The binder covers a mostly helical face of a phage tail assembly protein, where a patch of methionines, leucines and other nonpolar side chains is bordered by charged residues and loops.

The target's sequence is MKLIDKAKAHFDSLEIKEILIPEWSEGDEVLKIYAKPLTLSEMSKLQKYAKDDDVALMAYCLLYKALDSDGEKVFDLSDKHTLMNGVDKDVLARVATEIMSAPTVEEQAKK

The starting design, a 91-residue minibinder, is HEEEIEELEAKLAETIAYIVRLLRIIARLAAQAAEEIREIIENGDEEEIEEEIAEAIERYAIQILFRARALRYLIREAPERIERLEELENQ

All structures and changes in binding described here are computed predictions, not measurements. The binder's first helix lies along the target's Arg94 to Ser101, while its second crosses the nonpolar patch around the target's Met43, Leu57, Met58 and Met100. Each candidate carries one mutation in the binder and is compared with the parent, the best design so far.

Phe66Leu is predicted to be tolerated, with about the same rank as the parent. On the second helix, the phenylalanine reaches into the nonpolar patch. Leucine keeps the contacts with the target's Met43, Gln47, Leu57 and Met100, but no longer reaches Leu38 or Cys61. The retained packing seems sufficient, though with no gain the parent stays.

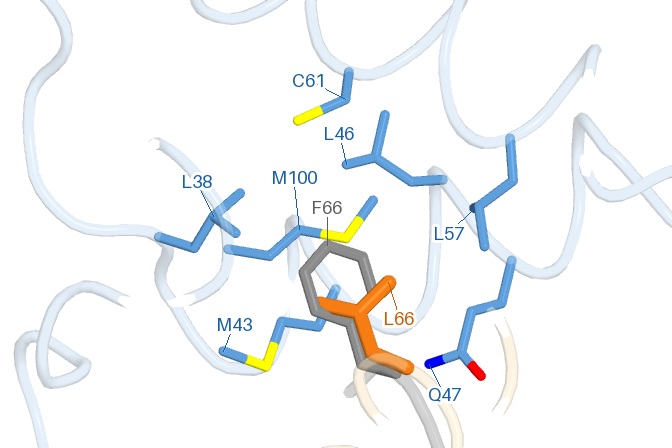
Phe66Leu among the target's Met43, Gln47, Leu57 and Met100, with the old side chain gray, the new one orange and target residues blue. Dashes in these pictures mark polar contacts in a single prediction; the text goes by what most predictions agree on, which may be fewer bonds.

With Arg69Trp, the modelled interaction gets weaker. This second-helix arginine hydrogen-bonds to the target's backbone at Lys51 and Asp53, forms a salt bridge with Asp54 and rests against Leu57. Tryptophan lies against Asp52, Asp54 and Leu57 but makes none of those polar bonds. Bulk is probably a poor substitute for a positive group that can donate hydrogen bonds to this acidic loop.

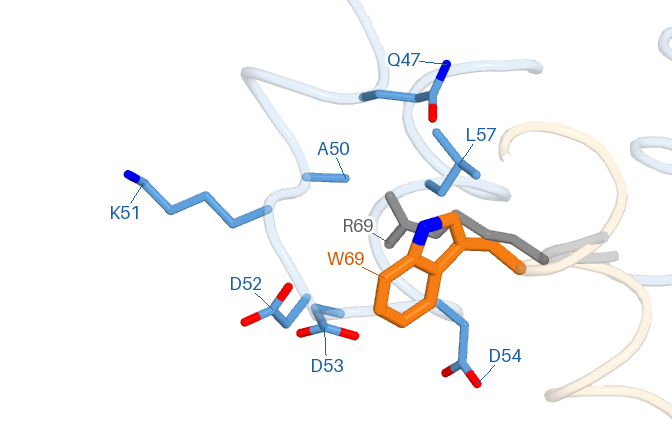
Arg69Trp beside the target's Lys51, Asp52, Asp53, Asp54 and Leu57.

Tyr73Arg ranks far worse. One turn further along the helix, the tyrosine sits on the target's Val55, Met58 and Ala93. The candidate cannot be placed on the target with confidence, so its contacts are unknown, but putting a charge on this nonpolar surface is a plausible cause.

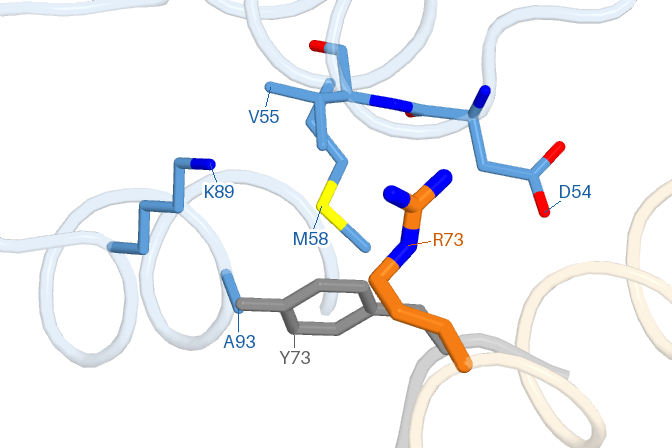
Tyr73Arg, laid onto the parent's pose, near the target's Val55, Met58 and Ala93.

Arg72Asn leaves predicted binding about where it was. The second-helix arginine forms a salt bridge with the target's Asp54, which the short, neutral asparagine only grazes. That bridge may be dispensable because the binder's Arg69 also pairs with Asp54, although contacts shift elsewhere too.

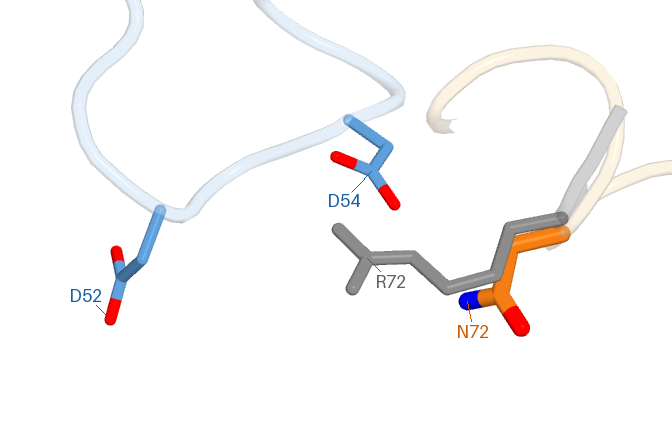
Arg72Asn near the target's Asp52 and Asp54.

On the first helix, Leu22Met ranks level with the parent. Leucine rests against the target's Thr97 and Ser101, and the longer, flexible methionine keeps these contacts and also reaches Met100. The site appears to accept either nonpolar side chain, but the extra reach brings no predicted benefit, and leucine stays.

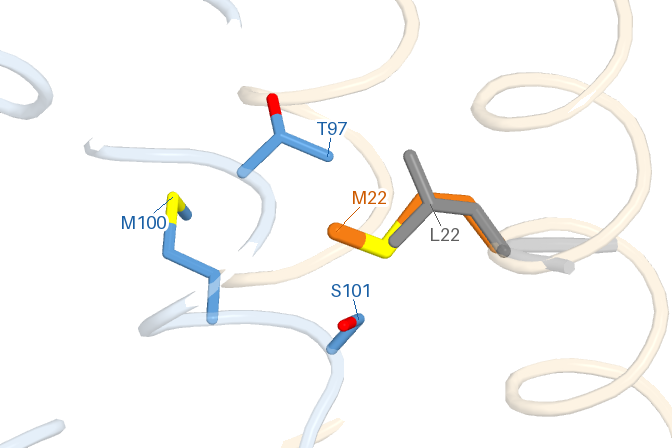
Leu22Met against the target's Thr97, Met100 and Ser101.

The Arg67His candidate is predicted to bind more weakly. From the second helix, arginine hydrogen-bonds to the target's backbone at Met100 and Ala102 and pairs with Glu107. Histidine keeps only the bond to Met100, and the binder's Lys11 also loses its salt bridge with the target's Asp90. Shorter and mostly uncharged, histidine probably cannot span the end of the target's helix and the loop that follows.

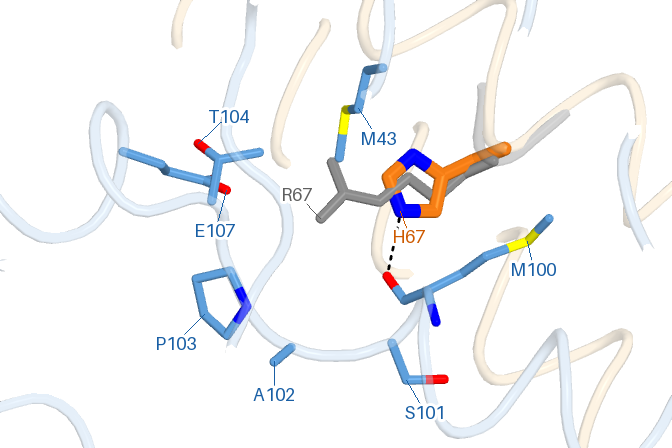
Arg67His near the target's Met100, Ala102 and Glu107.

Tyr18His makes no appreciable difference to the modelled interaction. This first-helix tyrosine lies across the target's Arg94, Thr97 and Glu98, with a hydrogen bond to Glu98. Histidine still covers Arg94 and Thr97 but lets go of Glu98, suggesting that this hydrogen bond adds little. The parent is kept.

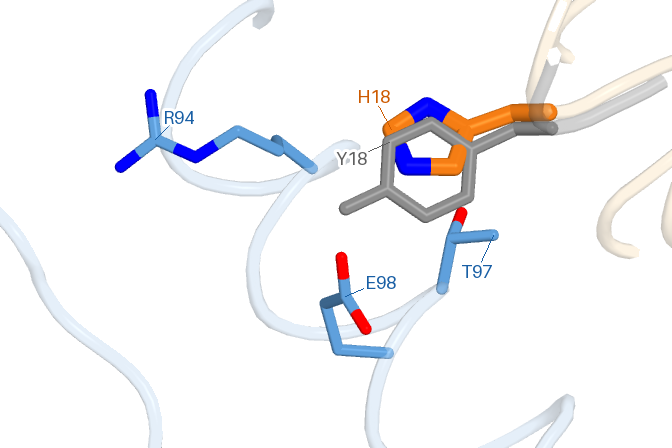
Tyr18His over the target's Arg94, Thr97 and Glu98.

Arg72Thr is predicted to be tolerated, with no gain. Like asparagine, threonine gives up the salt bridge and hardly reaches the target's Asp54. This time nothing shifts elsewhere, which strengthens the inference that position 72 need not be charged.

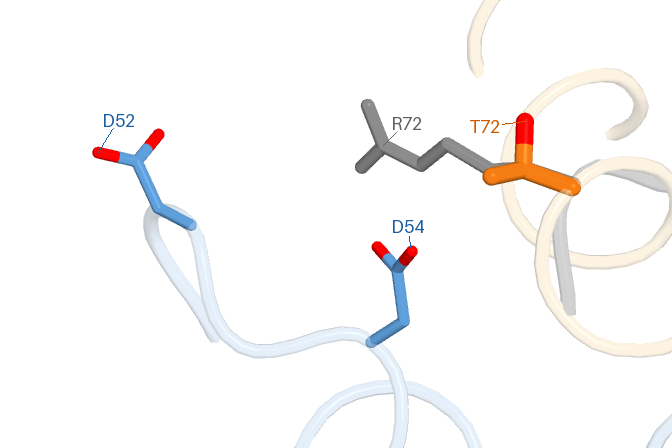
Arg72Thr near the target's Asp52 and Asp54.

Arg81Lys is predicted to bind more tightly, and it becomes the parent. Toward the far end of the second helix, arginine and lysine each form a salt bridge with the target's Asp90. A positive charge suits that partner, but the contacts do not explain why lysine is preferred.

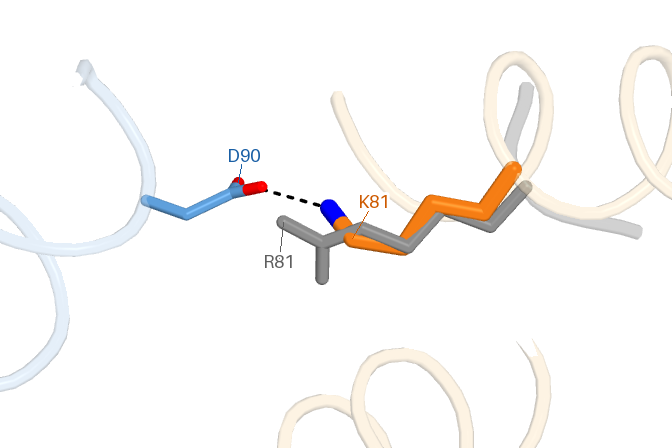
Arg81Lys facing the target's Asp90.

Tyr73Phe ranks about the same as this new parent and is not carried forward. Phenylalanine preserves the packing against the target's Val55, Met58 and Ala93 and also touches Lys89. Since only the hydroxyl is removed, the ring appears to be the useful part of the tyrosine.

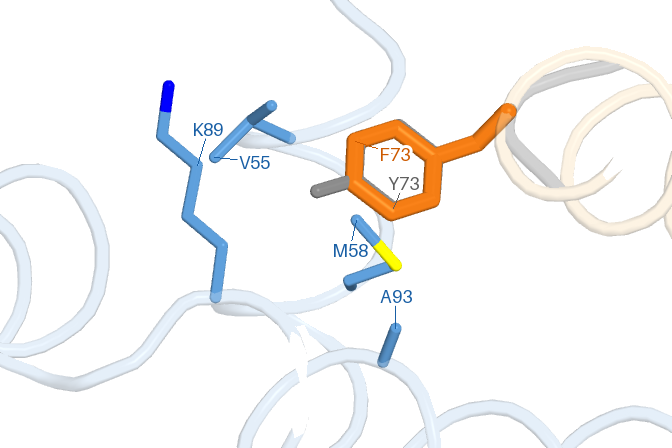
Tyr73Phe against the target's Val55, Met58, Lys89 and Ala93.

Arg21His is less likely to bind, by the model. On the first helix, arginine pairs with the target's Glu98 and hydrogen-bonds to Ser101, while sitting near the similarly charged Lys17. Histidine keeps the bond to Ser101, packs against it and avoids the like-charge contact, but loses the salt bridge. The attraction to Glu98 evidently outweighs any repulsion from Lys17.

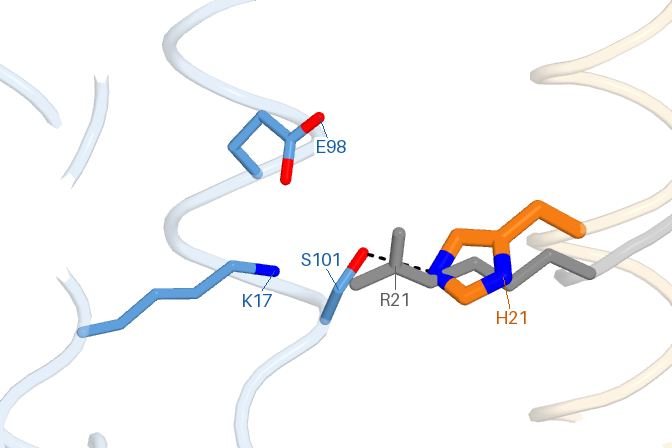
Arg21His among the target's Lys17, Glu98 and Ser101.

For Arg28Lys, predicted binding is essentially unchanged, so arginine remains. In the current parent, this first-helix arginine forms a salt bridge with the target's Glu107, whereas lysine finds no lasting partner. The binder's Lys11 meanwhile picks up a bridge to the target's Asp88, so the lost pair is either minor or offset.

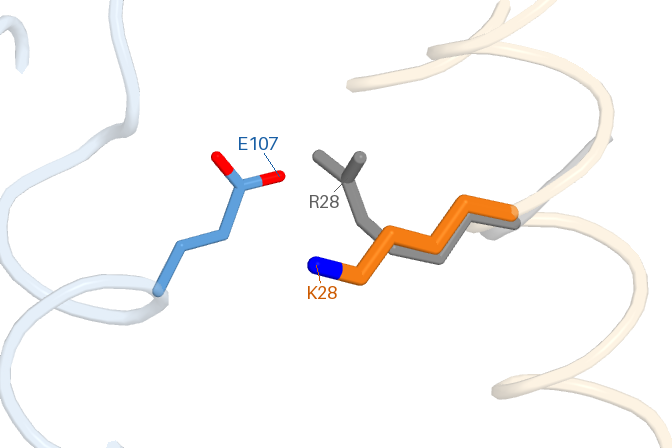
Arg28Lys near the target's Glu107.

Ala70Val is predicted to be advantageous and joins Lys81 in the parent. In the middle of the second helix, alanine touches only the target's Met100, while valine reaches Met58 as well. Its extra methyl groups probably fill spare room in the nonpolar patch. Polar contacts elsewhere may contribute: the binder's Lys11, Glu14 and Gln63 gain bonds to the target's Asp88, Arg94 and Thr104, respectively.

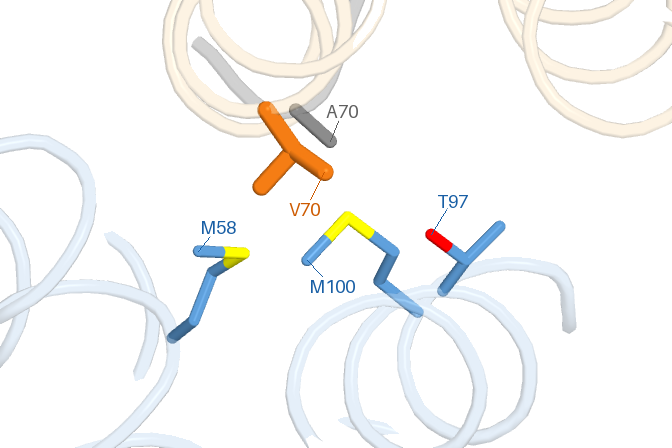
Ala70Val beside the target's Met58, Thr97 and Met100.

Arg69Glu makes the modelled interaction far weaker. In this parent, the arginine bonds to the target's backbone at Gln47, Lys51 and Asp53 and pairs with Asp54. Glutamate cannot donate those hydrogen bonds and would bring a negative charge to an acidic loop. The binder adopts a different pose, with Glu69 against the target's Met100. Together with the tryptophan result, this suggests that Arg69 helps hold the binder in place.

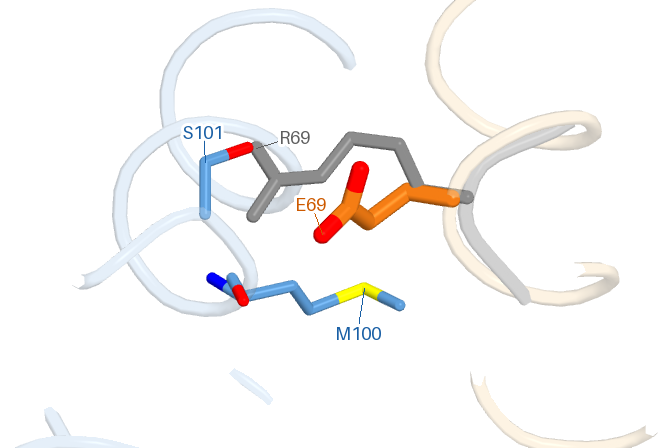
Arg69Glu near the target's Met100 and Ser101, with the old binder laid onto the new pose.

Tyr73Arg, now tried alongside Val70 and Lys81, is again predicted to bind far more weakly. Where tyrosine lies firmly against the target's Val55, Met58, Lys89 and Ala93, arginine merely brushes Asp54, Val55, Met58 and Lys89. Given that phenylalanine is tolerated, the likely problem is trading a nonpolar ring for a flexible, charged side chain.

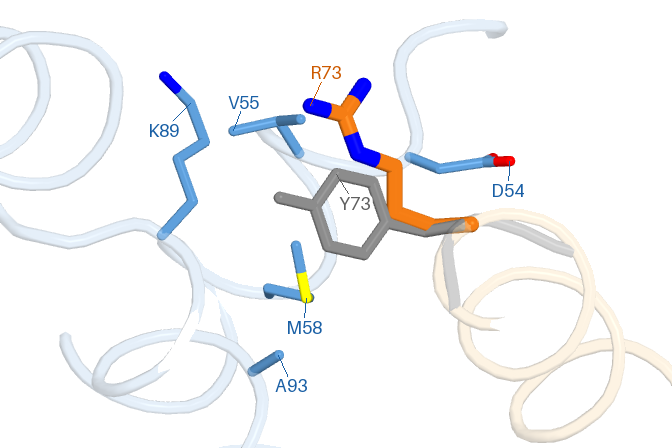
Tyr73Arg near the target's Asp54, Val55, Met58, Lys89 and Ala93.

Ile25Gln ranks worse than the parent. This first-helix isoleucine leans on the target's Ser101, and glutamine keeps that contact while adding a hydrogen bond. Elsewhere, the binder's Lys11, Gln63 and Arg67 lose bonds to the target's Asp90, Thr104 and Ala102, respectively. The branched nonpolar side chain may help seat the helices, a role that a new hydrogen bond does not replace.

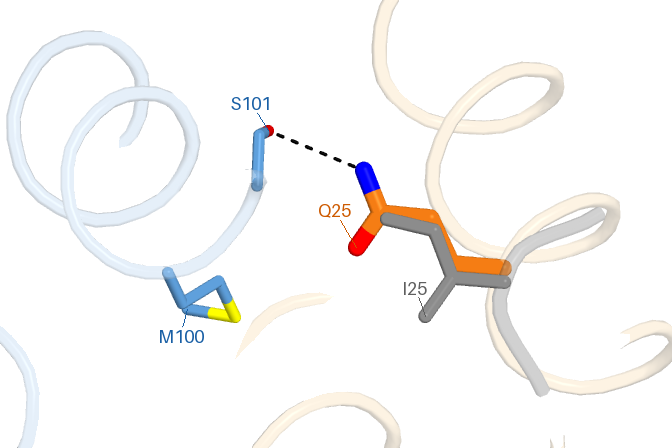
Ile25Gln beside the target's Met100 and Ser101.

Leu22Tyr is predicted to be severely damaging. In this parent, leucine nestles against the target's Thr97 and Met100, and with tyrosine no reliable binding pose emerges. Since flexible methionine is tolerated here, a reasonable inference is that the large, rigid ring and its hydroxyl do not fit.

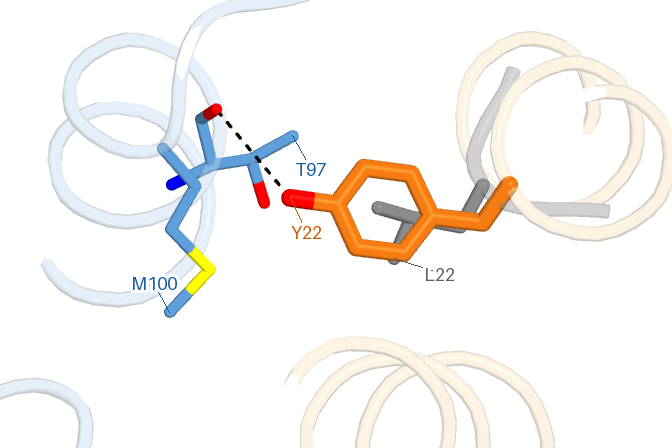
Leu22Tyr near the target's Thr97 and Met100.

The best design overall is therefore Ala70Val+Arg81Lys. It ranks far better than the start, and its interface is predicted with confidence.

Its sequence is HEEEIEELEAKLAETIAYIVRLLRIIARLAAQAAEEIREIIENGDEEEIEEEIAEAIERYAIQILFRARVLRYLIREAPEKIERLEELENQ

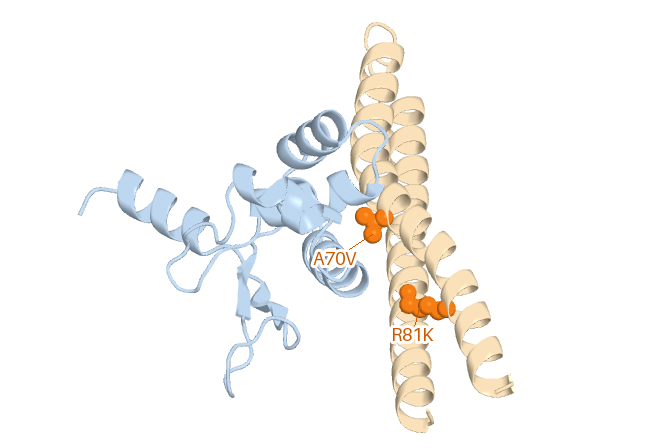
The final complex, with the target pale blue, the binder pale orange and the side chains that differ from the start as orange spheres.

The predictions favor a binder with well-fitted nonpolar side chains at the center of this face. That means an aromatic ring at binder position 73 over the target's Val55, Met58 and Ala93, valine rather than alanine at 70 against Met58 and Met100, and phenylalanine or leucine at 66. On the first helix, they favor leucine or methionine at 22 and isoleucine over glutamine at 25.

Around that center, they favor arginine at binder positions 69 and 67, where it bonds to the target's backbone, arginine at 21 facing the target's Glu98, and lysine at 81 facing Asp90. Binder positions 18, 28 and 72 accept the substitutions tried. The changes predicted to cost most, and so to avoid, are a negative charge at 69, arginine in place of the ring at 73, and a bulky ring at 22.